# Side chains at the interface of a YoeB minibinder

The target is the bacterial toxin YoeB.

Target sequence: MARLNITFSPQAFEDYKYFQQNNKKMVKKINELLKSIDRNGALEGIGKPEKLKSNLTGYYSRRINHEHRLVYTVDDNHIKIASCKYHY

Starting binder: PGSIPLSDFLNMSIDELEAEFGDALKGMQFPHIPKPSDPSAADYFPDAPEWLADDADEDEDDDQ

Modelled complex:
């Protein structure tokens, strides 16, 4: 059973809902990335996880596709999703 | 309270998730995420130059 909890920034959850309505393949990919974070930790697994810098130190990214990245941190048994959609 | 077990999340419909998260997401603070098109994005995302310069890089079928 997965041990981590999950939460989203308000914007990230709006974007997750957007994908659910408009591109379910993105939702499926995001869910696969979340499973990998839970199983493997923040820096191991699918999606080419990388540590972020500057104001985002402590956060990580994984690739959802060529355009979109999952931006997250793992803290106190939570996966905290800051962003899952590129905004021009 | 703004978070749920991941196993529950993965098994819930979007309507159930919306009901669960609704107001509760306000309790979490997140930094501003810069746009990848921002000239300073490389200061935040190690792969930003590749991201902006190679928009066909991650087409899923290009790997084989």
């Amino acid at each position: 059973m997965a041990r981590l909890n999950i939460t989203f920034s308000p914007q990230a959850f709006e974007d997750y809902k957007y994908f659910q309505q408009n591109n379910k393949k993105m939702v499926k990919k995001i869910n696969e990335l979340l499973k990998s974070i839970d199983r493997n930790g923040a820096l191991e697994g699918i999606g080419k996880p990388e540590k972020l810098k500057s104001n985002l130190t402590g956060y990580y990214s994984r690739r959802i596709n060529h355009e979109h990245r999952l931006v997250y941190t793992v803290d106190d048994n939570h996966i905290k999703i800051a962003s899952c959609k590129y905004h021009y | 309270p703004g978070s749920i077990p991941l196993s529950d999340f993965l098994n819930m419909s979007i309507d159930e998730l919306e009901a669960e998260f609704g107001d509760a997401l306000k309790g979490m603070q997140f930094p501003h995420i810069p746009k990848p098109s921002d000239p300073s994005a490389a200061d935040y995302f190690p792969d930003a130059p590749e991201w902006l310069a190679d928009d066909a890089d991650e087409d899923e079928d290009d790997d084989q």

All structures here are computed, and every outcome is a prediction from the modelled interface rather than a measurement.

## The binder's long loop and N-terminal segment

The first mutant combines Lys35→Ala, Asp47→Ser and Asp59→Pro, and is predicted to be harmless, leaving the starting design as the current lead. Ala35 loses the lysine's hydrogen bond to the backbone of target Tyr88. Ser47 gives up salt bridges to target Arg63 and Arg69, but replaces a like-charge encounter with target Glu50 by hydrogen bonds, which may compensate. Pro59 makes no lasting contact.

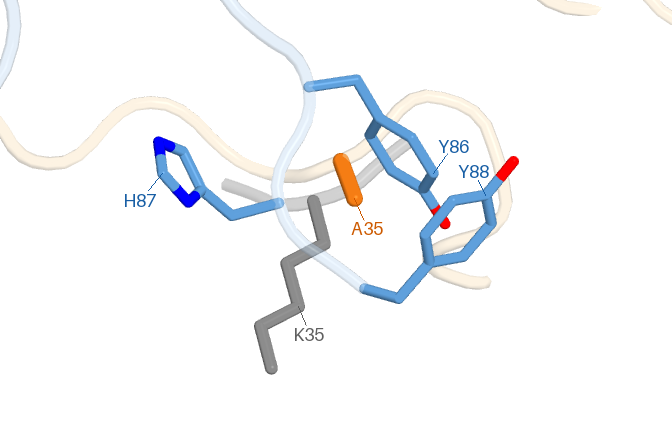
Lys35→Ala, with the old side chain gray, the new one orange, and target Tyr86, His87 and Tyr88 blue. Throughout, dashed lines are the polar contacts of just the one model drawn; only those that persist from model to model count as bonds in the text.

Pro5→Tyr, Leu17→Tyr and Ser37→Trp together come out behind in the prediction. In the lead, Leu17 rests against target Phe13 and Ser37 hydrogen-bonds to target Tyr86. The mutant cannot be placed reliably on YoeB, so crowding by the new rings is only a possible explanation.

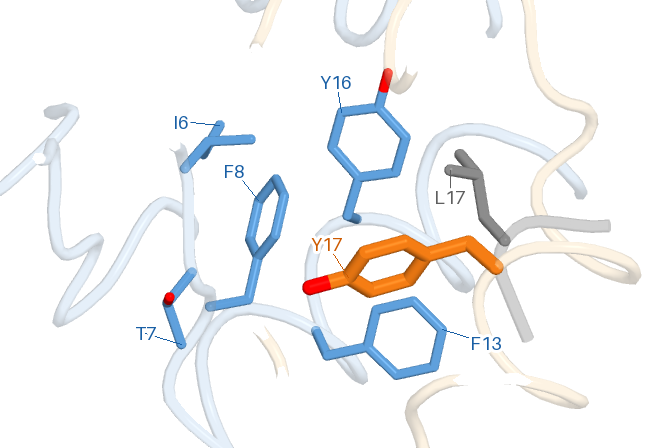
Leu17→Tyr near target Phe8, Phe13 and Tyr16.

Gly2→Ala, Ile4→Leu and Met28→Leu are predicted to be helpful, and this mutant becomes the current lead. Ala2 and Leu4 keep their backbone hydrogen bonds to target Thr7 and Ile6, respectively, and Leu28 lies against Thr7 as methionine does. Such similar contacts do not explain the gain.

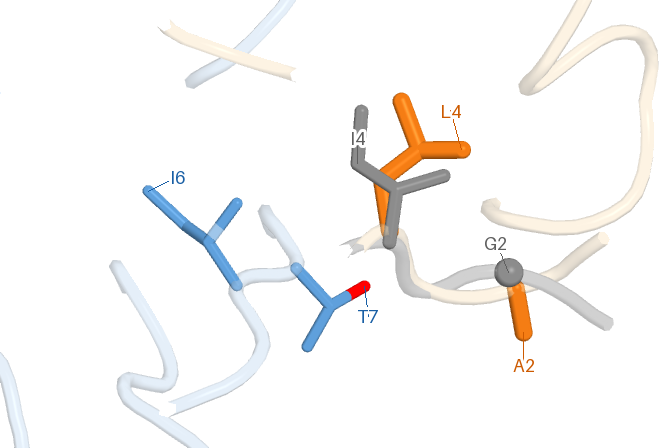
Ile4→Leu and Gly2→Ala beside target Ile6 and Thr7.

With Leu4→Ile, His32→Lys and Glu58→Asp, the prediction hardly moves and the lead stays. Binder position 4 bonds to target Ile6 through its backbone, which either side chain allows. Lys32 only grazes the target. Asp58 gains contact with target His66, while binder Asp47 loses its salt bridge to target Arg69.

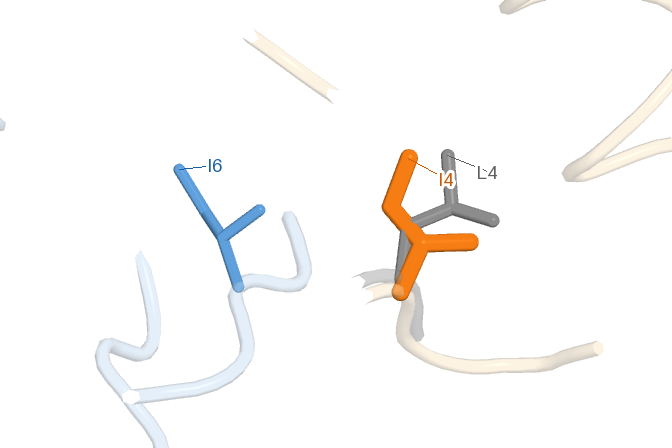
Leu4→Ile beside target Ile6.

## Aromatic and aliphatic contacts across the interface

Leu4→Trp, Tyr44→Glu and Trp51→Lys are predicted to weaken binding. Trp4 preserves the backbone bond, but Glu44 loses the tyrosine's packing against target Leu56. Lys51 forms a salt bridge with target Glu67 while losing a hydrogen bond to its backbone and contact with target Arg69. Charges may substitute poorly for these rings, though no swap is tested alone.

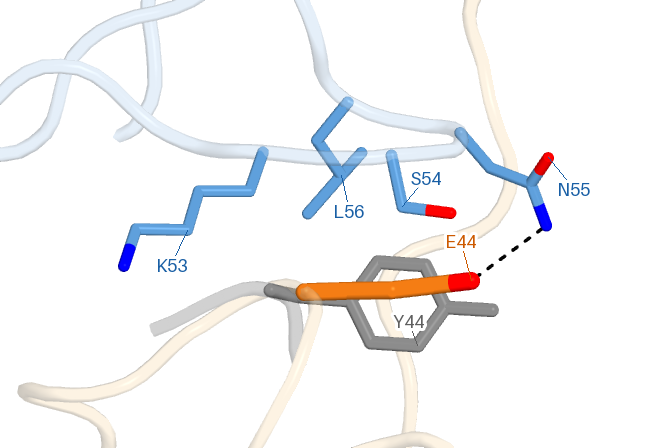
Tyr44→Glu along target Lys53, Ser54, Asn55 and Leu56.

The pair Leu6→Tyr and Phe30→Trp comes out far behind in the prediction. In the lead, Leu6 nestles against target Ala2, Ile6, Leu34 and Asp38, and Phe30 against target Phe8, Ser9, Lys80, Ile81 and Ala82. No dependable complex emerges for the mutant, suggesting that at least one site lacks room for a larger side chain.

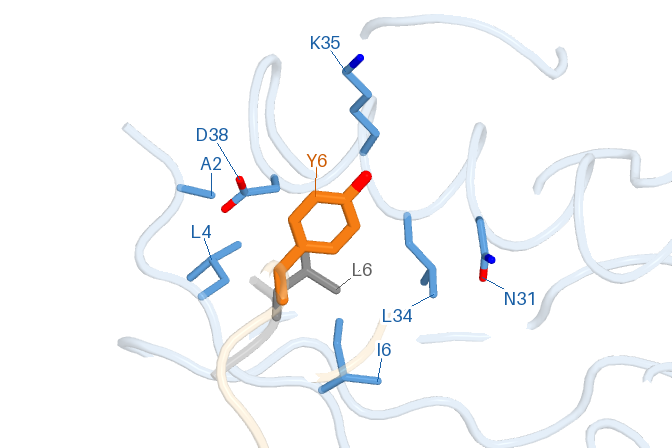
Leu6→Tyr among target Ala2, Ile6, Leu34 and Asp38.

Pro36→Thr, Tyr44→Leu and Phe45→Trp are predicted to be harmless, but are not carried forward. Leu44 retains contact with target Leu56 and loses the backbone bond to target Lys53. Trp45 stays on target Leu52 and trades Leu56 and Val71 for Tyr86. New hydrogen bonds from binder Thr36 to that same tyrosine may offset the losses.

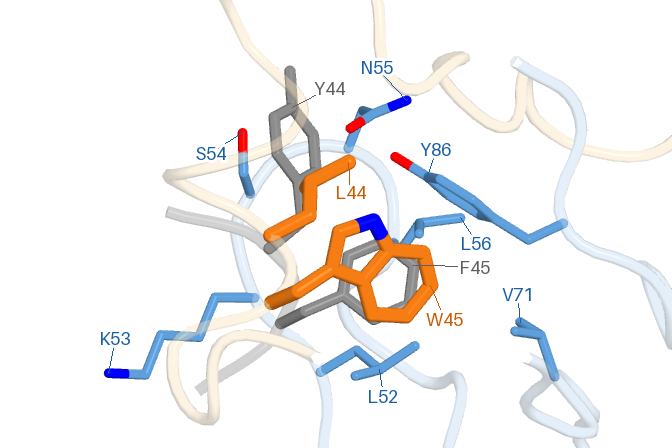
Tyr44→Leu and Phe45→Trp near target Leu52, Leu56, Val71 and Tyr86.

The prediction is harmful for Phe9→Met, Leu25→Phe and Asp47→Ala. Met9 keeps most of the phenylalanine's neighbors but no longer reaches target Leu34, and Phe25 shifts from target Pro10 toward Thr7 and Phe8. Ala47 loses the arginine salt bridges without the hydrogen bonds that serine offers. Altered packing, lost polar contacts or both could be responsible.

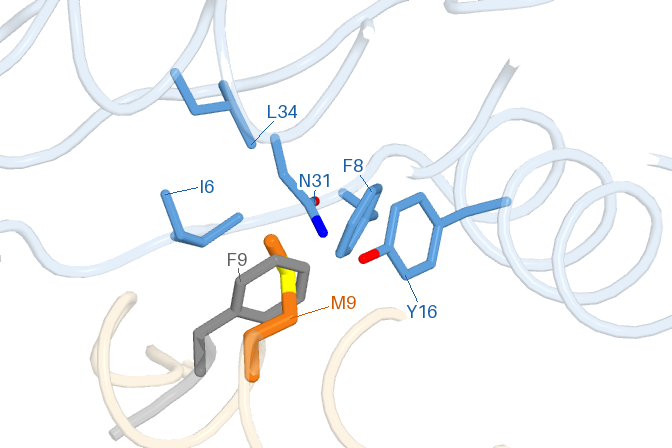
Phe9→Met among target Ile6, Phe8, Tyr16 and Leu34.

Lys35→Thr, Trp51→Phe and Ala56→Asp come out level in the prediction, so the lead holds. Thr35 lets go of target Tyr88, Phe51 loses the tryptophan's contacts with target Glu67 and Arg69, and binder position 56 remains unengaged. The contacts of binder Lys35 and Trp51 therefore seem dispensable here.

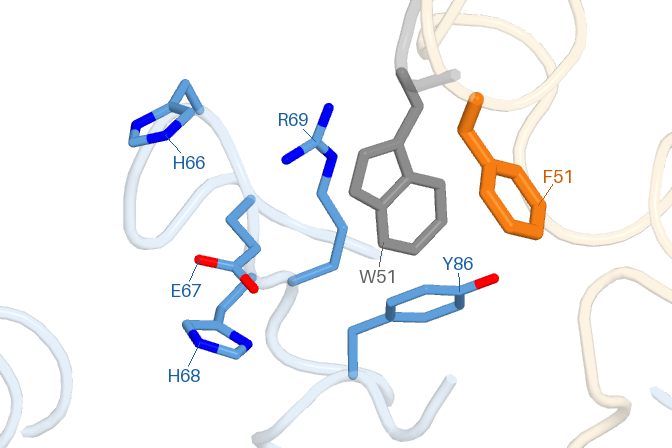
Trp51→Phe near target Glu67, Arg69 and Tyr86.

## The binder's acidic end and its contacts along the target strands

Glu50→Asp with Asp62→Tyr makes little predicted difference and is not kept. The shorter Asp50 loses the salt bridge to target Arg63, and binder position 62 has no stable partner before or after. That bridge may add little, as is common for ion pairs exposed to water.

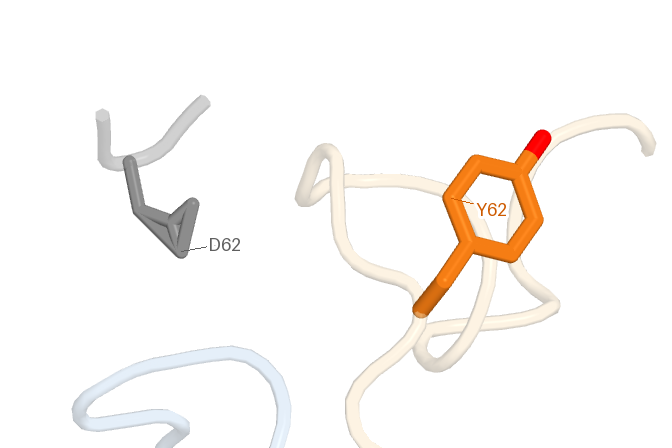
Asp62→Tyr, with the old binder overlaid on the new pose and no target residue near enough to draw.

Pro5→Gln, Leu6→Lys and Phe30→Gln are predicted to weaken binding greatly. The mutant has no reliable bound arrangement to inspect, but lysine and glutamine would bring polar groups to the largely hydrophobic sites around target Ile6 and Phe8. Binder positions 6 and 30 again change together, so their contributions cannot be separated.

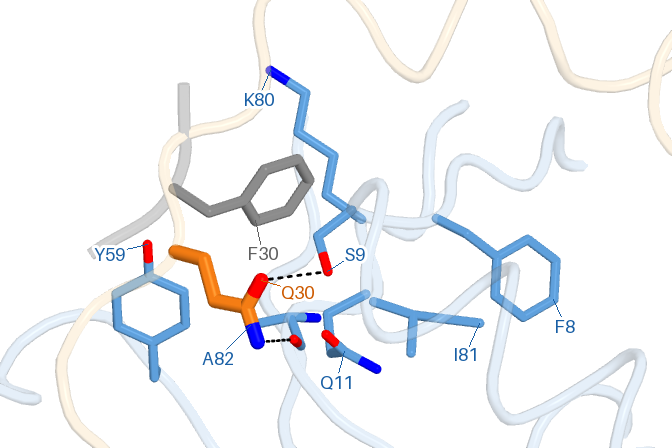
Phe30→Gln near target Phe8, Ser9, Lys80, Ile81 and Ala82.

Leu4→Ile, Asp43→Glu and Glu60→Asp are predicted to be harmless, and the lead is unchanged. Each swap conserves its chemistry. Ile4 keeps the backbone bond to target Ile6, Glu43 merely brushes target Lys53 and Ser54 as aspartate does, and binder position 60 stays free.

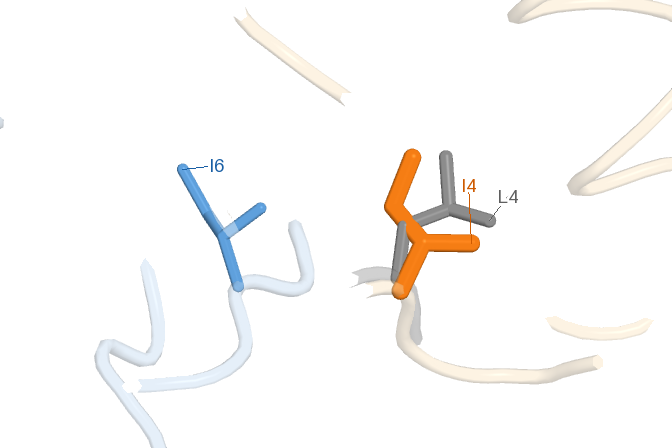
Leu4→Ile next to target Ile6.

## The binder's third and fourth helices and nearby loops

Leu4→Ile, Pro36→Ala and Asp55→Leu come out ahead in the prediction, and all three enter the current lead. Where Asp55 has no lasting partner, Leu55 lies against target Glu67, Tyr86 and Tyr88. Ala36 keeps the proline's packing on Tyr86 and adds a backbone hydrogen bond to it. Covering the target's rings and making this bond are both plausible gains, whereas Ile4 has already appeared in two neutral mutants.

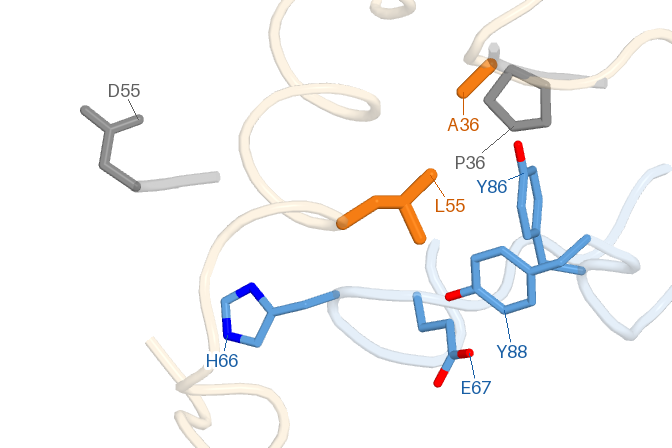
Asp55→Leu and Pro36→Ala near target Glu67, Tyr86 and Tyr88, with the old binder overlaid on the new pose.

Ser3→Met with Leu25→Tyr is predicted to be harmful. Met3 replaces a hydrogen bond to target His78 with packing against His78 and Thr7. Tyr25 leaves target Phe13 for Ser9 and Pro10. Both mutants with a ring at binder position 25 fall behind, hinting that leucine fits better, although each carries other swaps.

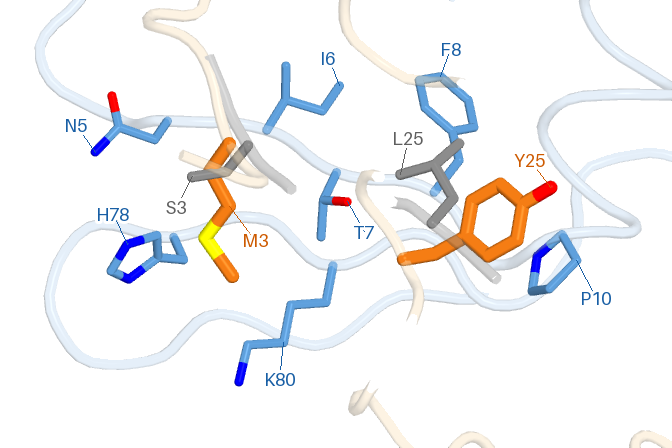
Leu25→Tyr and Ser3→Met near target Thr7, Pro10 and His78.

Weaker binding is predicted for Lys26→Tyr with Leu55→Ile. Tyr26 settles against target Pro10, which the lysine only skims. Ile55, however, keeps only target Tyr86, losing Glu67 and Tyr88. Isoleucine branches closer to the backbone than leucine, so shape may matter here as well as hydrophobicity.

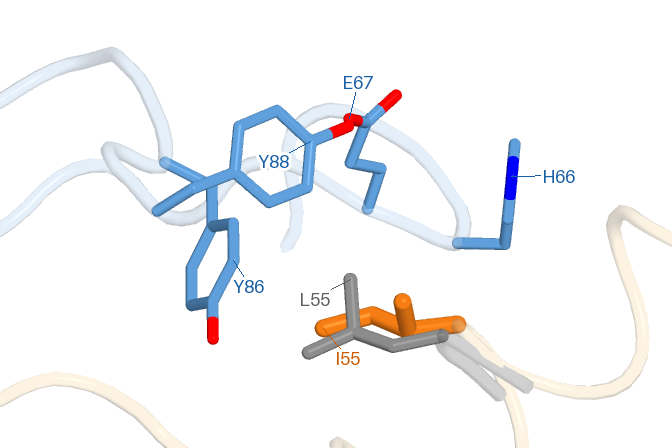
Leu55→Ile near target His66, Glu67, Tyr86 and Tyr88.

## The target's N-terminus and polar loop contacts

Pro5→His and Asp54→Ala are predicted to strengthen binding, and this mutant takes over as the current lead. Pro5 scarcely meets the target, whereas His5 rests on target Ala2 and hydrogen-bonds to its backbone. It also makes a backbone hydrogen bond to target Asn5, perhaps helped by the amide hydrogen that proline lacks. Binder position 54 touches target His66 either way, so His5 is the likelier contributor.

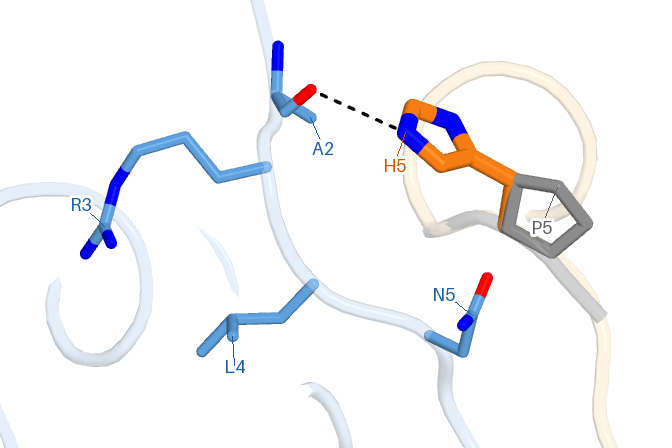
Pro5→His beside target Ala2, Arg3, Leu4 and Asn5.

His5→Pro, Asp43→Ala and Asp47→Ser come out even in the prediction and are not adopted. The histidine's contacts disappear, and binder position 43 remains peripheral. Ser47 again exchanges the arginine salt bridges for hydrogen bonds to target Glu50. Relief of charge repulsion might balance the loss of His5, or His5 may matter less than its contacts suggest.

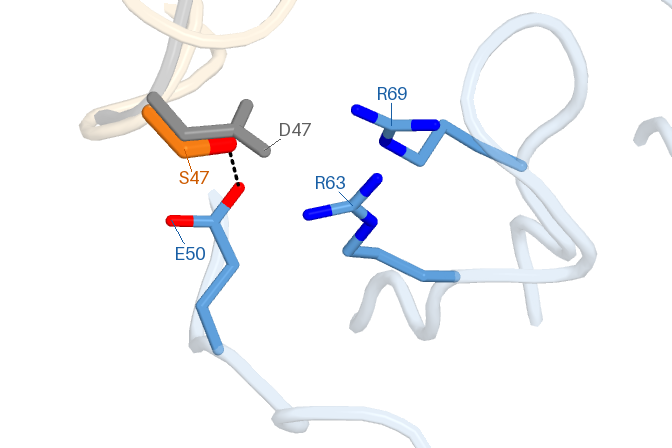
Asp47→Ser among target Glu50, Arg63 and Arg69.

Ser37→Thr with Asp62→Glu falls behind in the prediction. Thr37 hydrogen-bonds to target Tyr86, which the lead's serine only grazes, but binder Ala36 loses its own bond to that residue. Glu62 loses a faint contact with target Asn65. The exchange at Tyr86 may be unfavorable, though the contacts do not settle this.

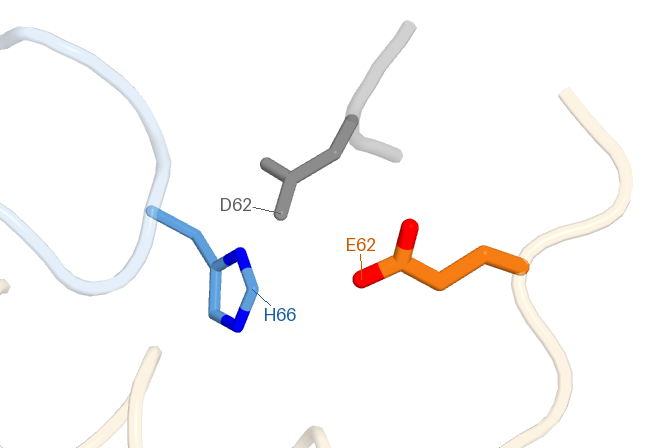
Asp62→Glu near target His66, with the old binder overlaid on the new pose.

## What YoeB wants from a binder

The best design overall is the lead formed by Pro5→His and Asp54→Ala, which comes out far ahead of the start in the prediction and has a confidently modelled interface. It also carries Gly2→Ala, Met28→Leu, Pro36→Ala and Asp55→Leu, with position 4 back at isoleucine.

Final binder: PASIHLSDFLNMSIDELEAEFGDALKGLQFPHIPKASDPSAADYFPDAPEWLAALADEDEDDDQ

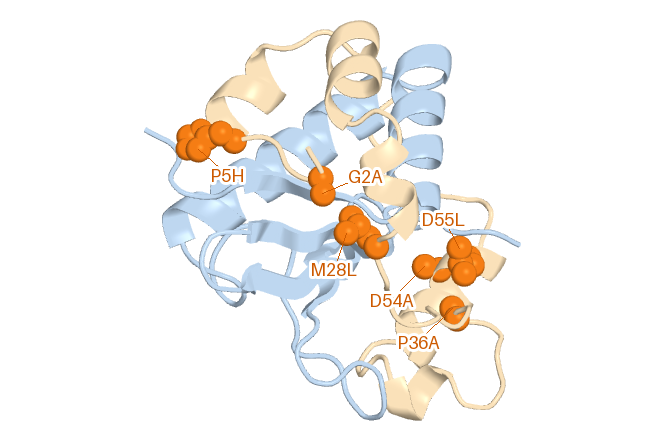
The final complex, with the target pale blue, the binder pale orange and side chains that differ from the start as orange spheres.

The predictions favor a broad hydrophobic face. Binder Leu6 and Phe9 cover target Ile6 and Leu34, binder Ile14, Leu17, Phe21 and Leu25 gather around target Phe13, and binder Phe30 lies against target Phe8 and Ile81. Binder Ile33, Tyr44 and Phe45 extend this face over target Leu56.

At the edges, the favored combinations include leucine at binder position 55 and alanine at 36, both against target Tyr86, along with hydrogen bonds from binder Ser3 and His5 and backbone pairing with the target's first strand. Binder position 47 appears to accept aspartate or serine, each with polar partners, while position 35 is tolerant.

The predictions argue against bulkier or polar residues at binder positions 6 and 30, rings at 17 and 25, charges at 44 and 51, and isoleucine at 55. Each of these cautions rests on mutants with several swaps, so it applies most firmly to the combinations tried.